Designing a minibinder against a Bacillaceae Mov34/MPN/PAD-1 family protein

The target, a Mov34/MPN/PAD-1 family protein: MRNNKLTLIQVAHDELLEHCRSELPYEACGIVSGVNNTVISVWKLKNEIKSEKRYFVSKETVQQIFSEISCKGEDVLGIYHSHPKTSPVPSKFDLMNHPYQQVKMIIVSLKRKEPVIKCYEIVNQKFLETTLIVN

The starting binder, 86 residues long: QSAAFLLREAELLEDLEEFPESIRSMSDEEIEEEFERMVRSFLREGGDPEEFMEVFARFFRENGYFMFFSAEDLSEEFFERVLEEQ

Computed backbone of the complex, before any changes:
Amino acid sequence: MRNNKLTLIQVAHDELLEHCRSELPYEACGIVSGVNNTVISVWKLKNEIKSEKRYFVSKETVQQIFSEISCKGEDVLGIYHSHPKTSPVPSKFDLMNHPYQQVKMIIVSLKRKEPVIKCYEIVNQKFLETTLIVN
Amino acid sequence: QSAAFLLREAELLEDLEEFPESIRSMSDEEIEEEFERMVRSFLREGGDPEEFMEVFARFFRENGYFMFFSAEDLSEEFFERVLEEQ
């Protein structure tokens, strides 16, 4: 296991979870950014379709957020989405659709009352759980 | 890649060209119906589920969209059901 770690400052971790809870029964999605593998900023996206199982964000929205992240001098560190009714395991489609190897996939499962958050490294359409640290 | 695959890919990509704009004004049921139609058409032409998922995901990834499905969506059971409804 040669996994990178992803660290979230407490405020970012809490904001990410609250966003995911607040969007129920719908999926939530967002981008996390920061420096040196430490997440400082959470960029909440709006699902542009109404679905409990599917999430869509236009390329214009994604490009705007990436531009804003760059203007803050931060790097995109992860992309998160929630599973309102399923476990925090990536789907086959999630693996095929993941845009960059350097970007972590974060899944928040709300299947159970206590949320479960998992972080993954995605390489060649395979996933490997990485350590997620909250500071 | 075979000529048959390239034709199936081209037909799916043609459907996908308008899909991102279309789904923004559709109900969840309409999105489901349109998605299942594309799946069924692709499989009918001799494609398989993995080929469909690869073309579909690549389209969104390469065009800068974010699209996600639950782990239960696009399962083997999903594809079997879509074929049986034909």

The site centers on a target strand running through Tyr55, Phe56 and Val57, preceded by a loop bearing Glu48, Lys53 and Arg54. Nearby lie a nonpolar patch (Ile31, Val62, Ile79), a polar cluster (Glu27, His81, His83, Asp94) and a helix presenting Phe93, Met96 and Asn97. Every structure and outcome here is computed, and none comes from an assay. Each swap is made in the binder, and each mutant is compared with the running best, initially the starting design.

1. The binder's Arg24 forms a salt bridge with target Glu48 and touches target Phe56, its Glu50 lies against target Met96, and its Arg61 hydrogen-bonds to the Met96 backbone beside target Pro99. Would it bind better or worse after R24H, E50S and R61W? Much worse, by prediction. No reliable bound pose emerges. Losing the polar links of both arginines may be responsible, but the swaps cannot be judged separately.

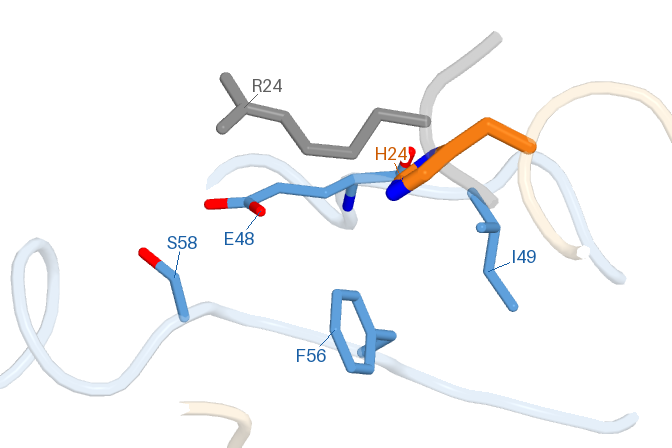
R24H with target Glu48, Ile49, Phe56 and Ser58; in the close-ups, the old side chain is gray, the new one orange and the target blue. Each close-up shows one of several predicted models, with close polar atoms joined by dashes; the text goes by what most predictions agree on, which may be fewer bonds.

2. Binder Ala57 sits against target Phe93, Met96 and Asn97. Would ordering A57E give a better binder? No, a far worse one is predicted, with no dependable placement on the target. A long, charged side chain probably cannot fit where a methyl group meets this largely nonpolar helix face.

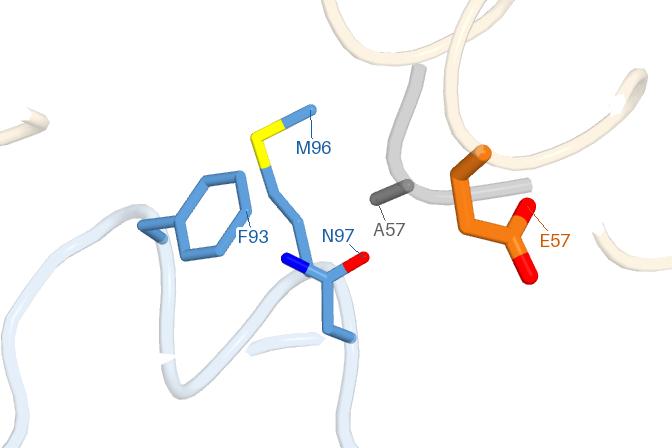
A57E with target Phe93, Met96 and Asn97.

3. Binder Arg24 pairs with target Glu48 and leans on target Phe56. Would R24K alone make the binder better? Probably not; predicted binding looks unchanged. Lysine keeps the charge but only grazes target Glu48, Ile49, Phe56 and Ser58, suggesting that a firm salt bridge here is dispensable. Arg24 stays.

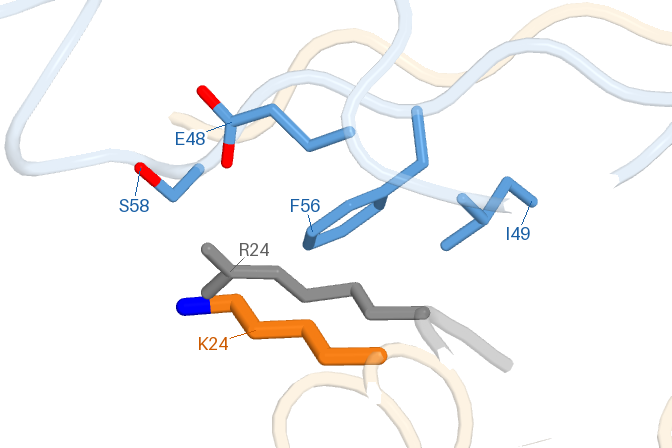
R24K with target Glu48, Ile49, Phe56 and Ser58.

4. Binder Ile23 rests on target Ile49 and Phe56, while binder Arg61 reaches the backbone of target Met96. Should I23F and R61M go into the affinity-maturation round? No; together they severely undermine predicted binding, leaving the pose uncertain. The ring may crowd its neighbors, and methionine's side chain cannot donate arginine's hydrogen bond. Either could be the cause.

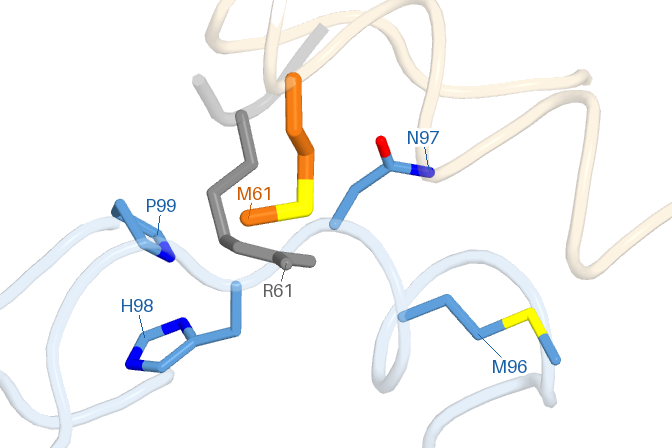
R61M with target Met96, Asn97, His98 and Pro99.

5. Binder Phe60 touches target Phe56, and binder Asp73 forms a salt bridge with target Arg54. Does the mutant with F60Y and D73S bind less well than the running best? Yes, far less well in the prediction, which finds no convincing complex. Burying a hydroxyl or removing a charge pair could each be costly.

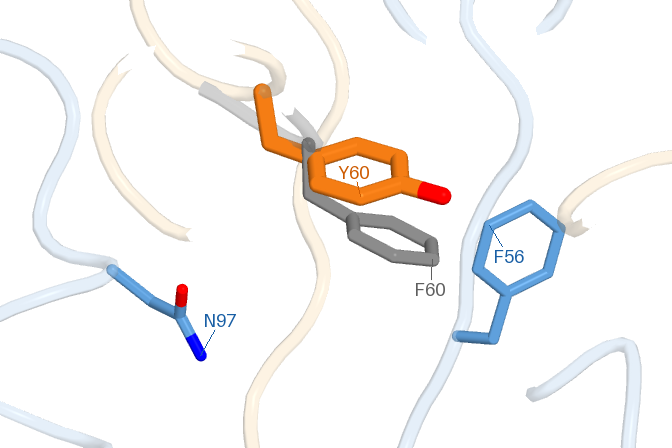
F60Y with target Phe56 and Asn97.

6. Binder Phe68 pairs its backbone with target Tyr55 and sets its ring against target Cys29, Tyr55 and His81. Binder Leu74 touches target Phe93, while binder Phe59 has no lasting target contact. Would binding be better or worse after F59Y, F68H and L74F? Better, as predicted, and all three are carried forward. His68 keeps the backbone pairing and adds hydrogen bonds to target Glu27 and Asp94. Phe74 still meets Phe93, and Tyr59 stays off the target. A polar ring in a polar cluster is an appealing explanation, though this mutant does not isolate it.

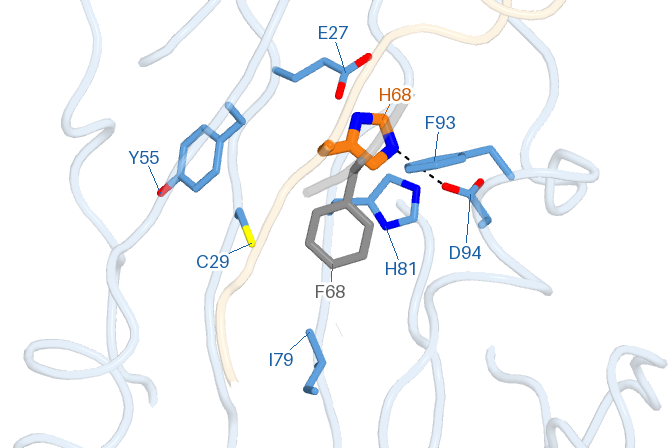
F68H with target Glu27, Cys29, Tyr55, Ile79, His81, Phe93 and Asp94.

7. Binder Phe66 nestles among target Ile31, Leu45, Val57, Val62 and Ile79, with its backbone bonded to Val57. Would ordering F66I give a better binder? No, the prediction is an equivalent one, so Phe66 stays. Isoleucine loses Leu45 and Ile79 but keeps the rest, including the backbone bond. This nonpolar patch apparently does not require an aromatic ring.

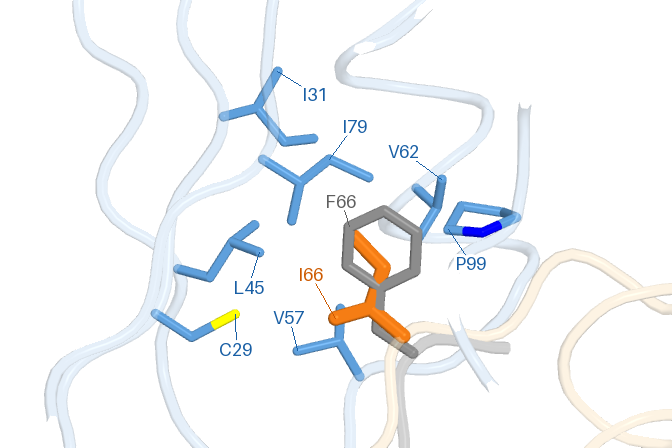
F66I with target Cys29, Ile31, Leu45, Val57, Val62, Ile79 and Pro99.

8. Binder Tyr65 lies across target Phe56, Ser58 and Lys59. Would Y65L make the binder better? Probably not; predicted binding looks worse. Leucine touches the same residues, so the contacts alone do not explain the drop. A broad, flat ring may simply cover this surface better.

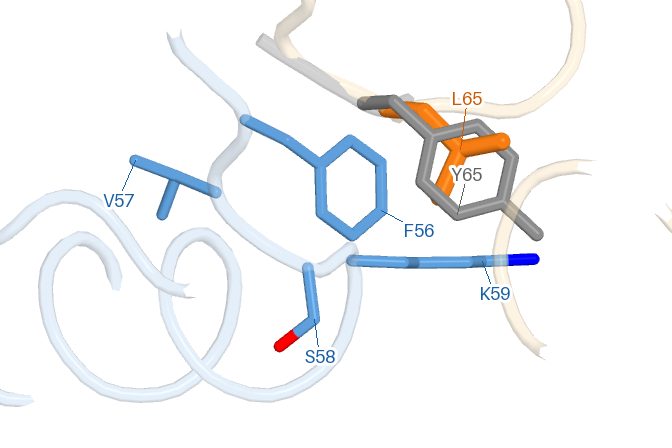
Y65L with target Phe56, Val57, Ser58 and Lys59.

9. Binder Ala57 faces the target's Phe93 helix, Phe66 occupies the nonpolar patch, and Phe69 leans on target Arg54. Should A57Q, F66L and F69D go into the maturation round? No; predicted binding falls sharply, and no trustworthy pose remains. Glutamine is about as large as the glutamate tried at position 57, making crowding a suspect, but the other swaps may contribute.

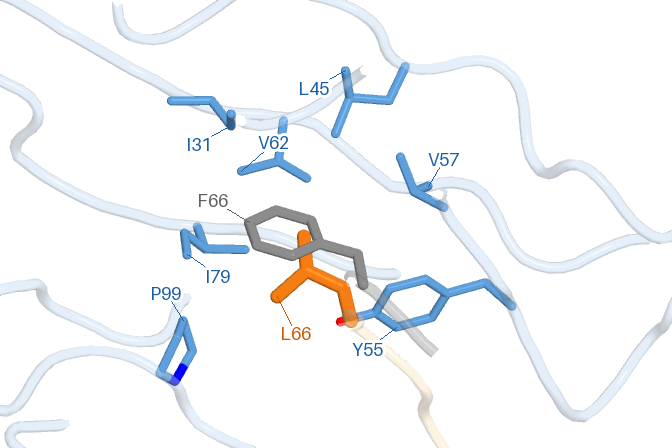
F66L with target Ile31, Leu45, Tyr55, Val57, Val62, Ile79 and Pro99.

10. Binder Met67 rests on target Phe56, and a hydrogen bond involving backbone links it to target Asn97. Does the M67Q mutant bind less well than the running best? Yes, it is predicted to be far weaker, with no settled pose. Glutamine is similar in length, so the likely trouble is a polar amide in a spot suited to a greasy side chain.

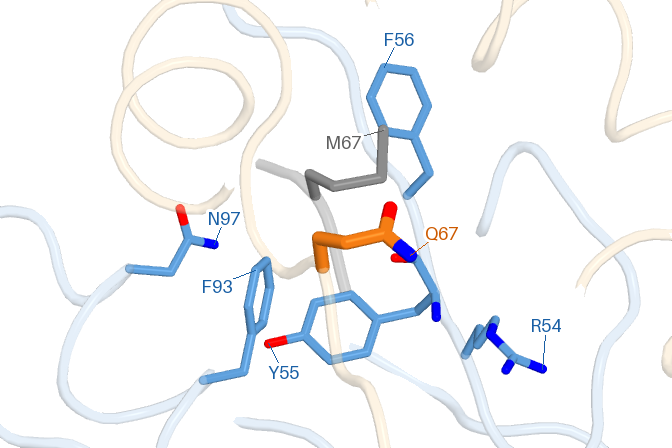
M67Q with target Arg54, Tyr55, Phe56, Phe93 and Asn97.

11. Binder Phe79, in the last helix, makes no consistent contact with the target. Would binding be better or worse after F79M? Neither; it is expected to be similar. Methionine also stays clear of the target, and minor contact gains elsewhere bring no evident benefit. Phe79 stays.

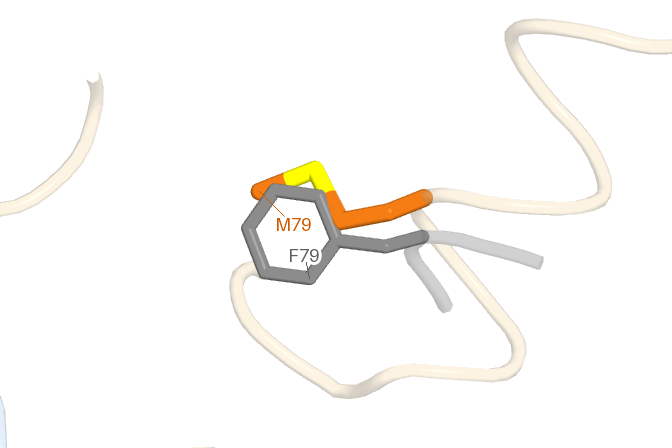
F79M, with no target residue close enough to draw.

12. Binder Phe69 lies against target Arg54. Would ordering F69L give a better binder? Yes, a better one is predicted, and it becomes the running best. Leu69 packs against target Phe93, and binder Ile31 shifts from target Ile49 to Arg54, although binder Glu32 loses its salt bridge to Arg54. The smaller, branched side chain may fit more comfortably beside the target helix.

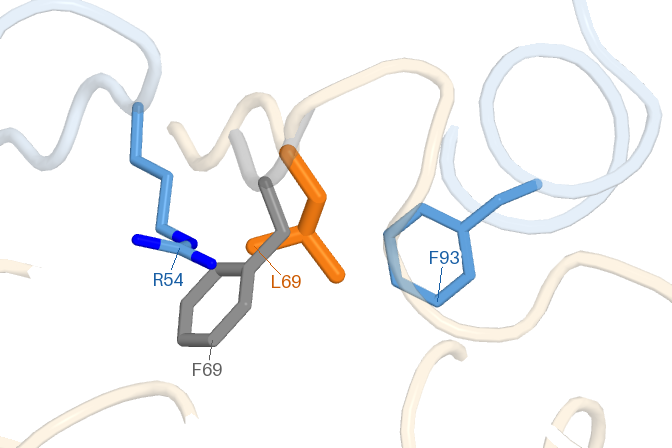
F69L with target Arg54 and Phe93.

13. Binder His68 now hydrogen-bonds to target Glu27, His81 and Asp94, and pairs its backbone with target Tyr55. Would H68M make the binder better? Probably not; predicted binding looks far worse. Methionine retains the backbone pairing and touches target Cys29 and Tyr55, but the side-chain hydrogen bonds vanish. Phenylalanine lacked them too, yet it reached His81, so both ring shape and polarity may matter here.

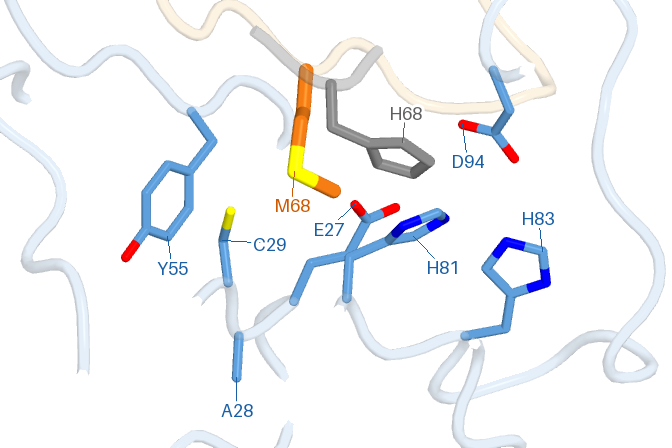
H68M with target Glu27, Ala28, Cys29, Tyr55, His81, His83 and Asp94.

14. Binder Ser70 touches target Lys53, and their backbones share a hydrogen bond. Should S70P go into the maturation round? Yes; it boosts predicted binding and is kept. Proline gives up that bond but packs against target Lys53 and Arg54. Binder His68 now bonds to the Lys53 backbone and reaches target His83, while binder Met67 gains target Phe93. Proline's rigidity plausibly holds the end of the binder's strand in a useful shape.

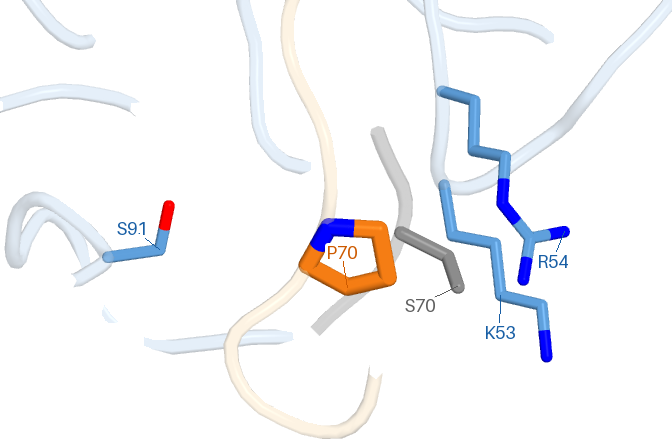
S70P with target Lys53, Arg54 and Ser91.

15. Binder Met53 touches target Phe93 and Met96, and binder Phe66 still fills the patch around target Ile31, Val62 and Ile79. Does the mutant with M53L and F66L bind less well than the running best? No, it is predicted to bind better, and both swaps are carried forward. Leu53 meets target Lys92 and Met96. Leu66 contacts target Ile31, Tyr55, Val62 and Ile79 while preserving the backbone bond to Val57. Either leucine may supply a snugger fit, and the result suggests that F66L was not by itself the trouble in mutant 9.

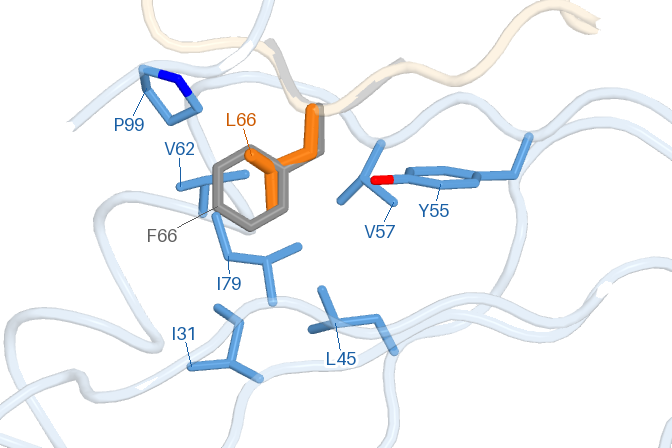
F66L with target Ile31, Leu45, Tyr55, Val57, Val62, Ile79 and Pro99.

16. Binder Ile23 contacts target Ile49 and Phe56, binder Ile31 contacts target Arg54, and binder Leu66 sits in the nonpolar patch. Would binding be better or worse after I23V, I31Y and L66I? Much worse, according to the prediction. Val23 and Tyr31 keep the same partners, while Ile66 retains target Val62 but trades target Ile31, Tyr55 and Ile79 for Cys29 and Val57. Poorer filling of the patch is possible, but isoleucine was tolerated there in mutant 7, so the cause remains open.

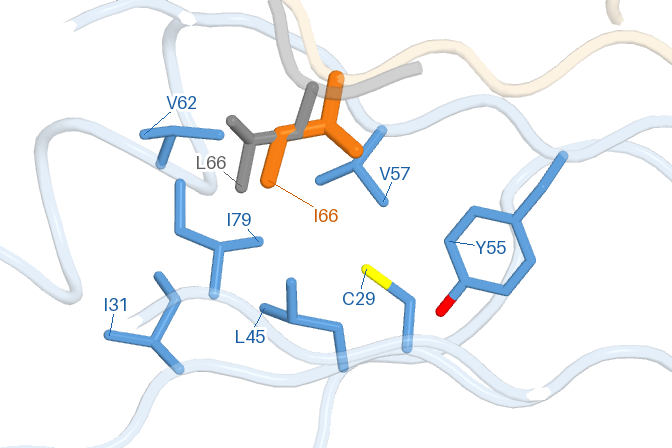
L66I with target Cys29, Ile31, Leu45, Tyr55, Val57, Val62 and Ile79.

17. Binder Pro20 rests on target Phe56, and binder Phe35 just brushes target Arg54. Would ordering P20A and F35I give a better binder? No, an equivalent one is expected, and neither swap is kept. Ala20 hardly reaches Phe56, and Ile35 has no regular target partner. These contacts seem peripheral, or binder Arg24 may compensate by settling against Phe56.

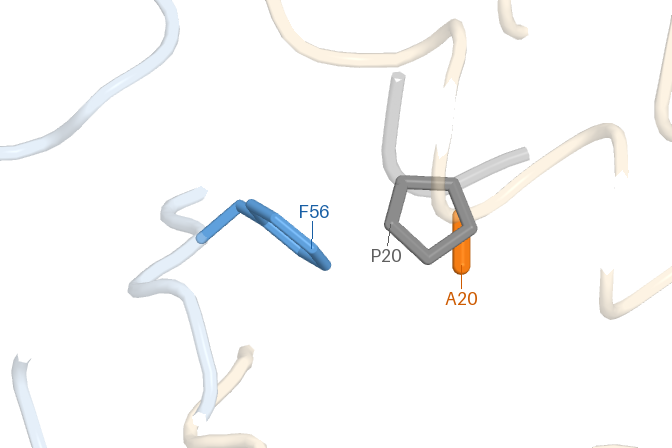
P20A with target Phe56.

18. Binder Pro70 sits against target Lys53 and Arg54. Would P70I make the binder better? Probably not; predicted binding looks far worse. Isoleucine leaves both residues for target Phe93, and binder Phe56 loses its own contact with that ring. Together with the serine comparison, this suggests that proline's shape and backbone constraint matter more than nonpolar bulk.

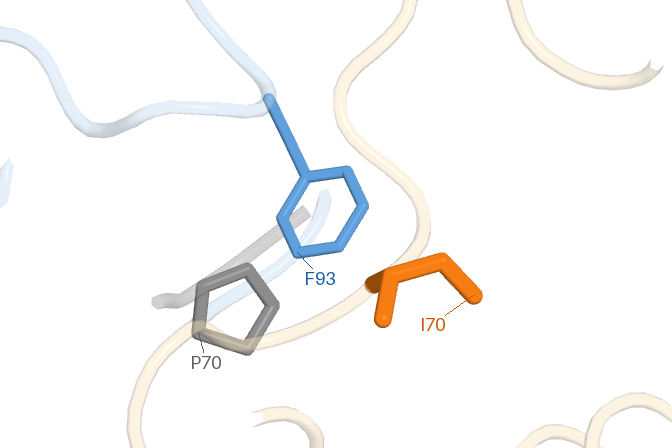
P70I with target Phe93, the old binder being laid onto the new pose.

19. Binder Met38 has no persistent contact with the target. Should M38F go into the maturation round? It is optional; predicted binding seems unaffected. Phenylalanine does not engage the target either, which probably explains the indifference. Met38 stays.

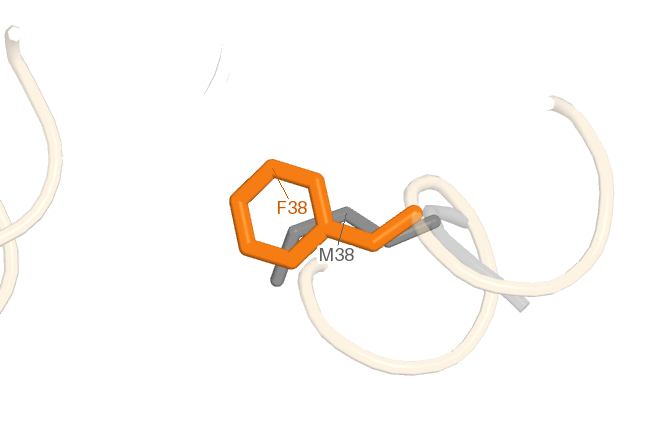
M38F, with no target residue near enough to draw.

The best design overall is mutant 15, which carries M53L, F59Y, F66L, F68H, F69L, S70P and L74F. It is predicted to bind far better than the start, with a confidently modelled interface.

Its sequence: QSAAFLLREAELLEDLEEFPESIRSMSDEEIEEEFERMVRSFLREGGDPEEFLEVFARYFRENGYLMHLPAEDFSEEFFERVLEEQ

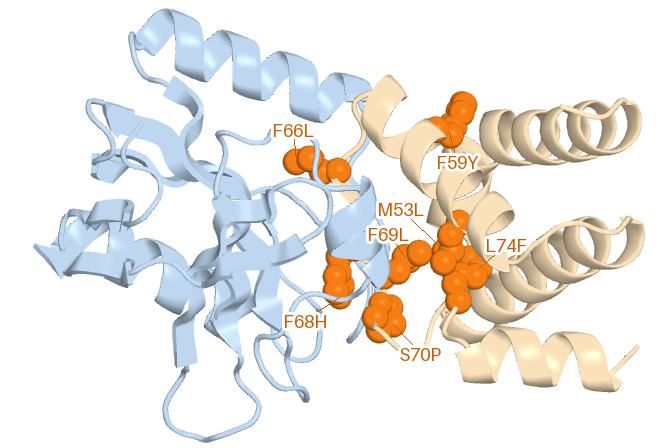
The whole final complex, with the target pale blue, the binder pale orange and the side chains that differ from the start as orange spheres.

The predictions favor a binder whose residues 65 to 70 run along the target strand, with backbone bonds from position 66 to target Val57 and from 68 to target Tyr55. Along that stretch they favor tyrosine at 65, a nonpolar residue such as leucine at 66, and methionine at 67 against target Phe56 and Phe93. Histidine at 68 suits the target's Glu27, His81 and Asp94 cluster, followed by leucine at 69 and proline at 70.

Against the target helix, the favored design has a small alanine at 57 and leucine at 53. It also retains Arg61 by the backbone of target Met96, Ile23 and Phe60 on target Phe56, and Asp73 opposite target Arg54, though these were changed only in combination. Binder positions 20, 24, 35, 38 and 79 tolerate the swaps tried without predicted gain. The predictions argue against leucine at 65, a long polar side chain at 57 or 67, methionine in place of the ring at 68, and isoleucine in place of Pro70.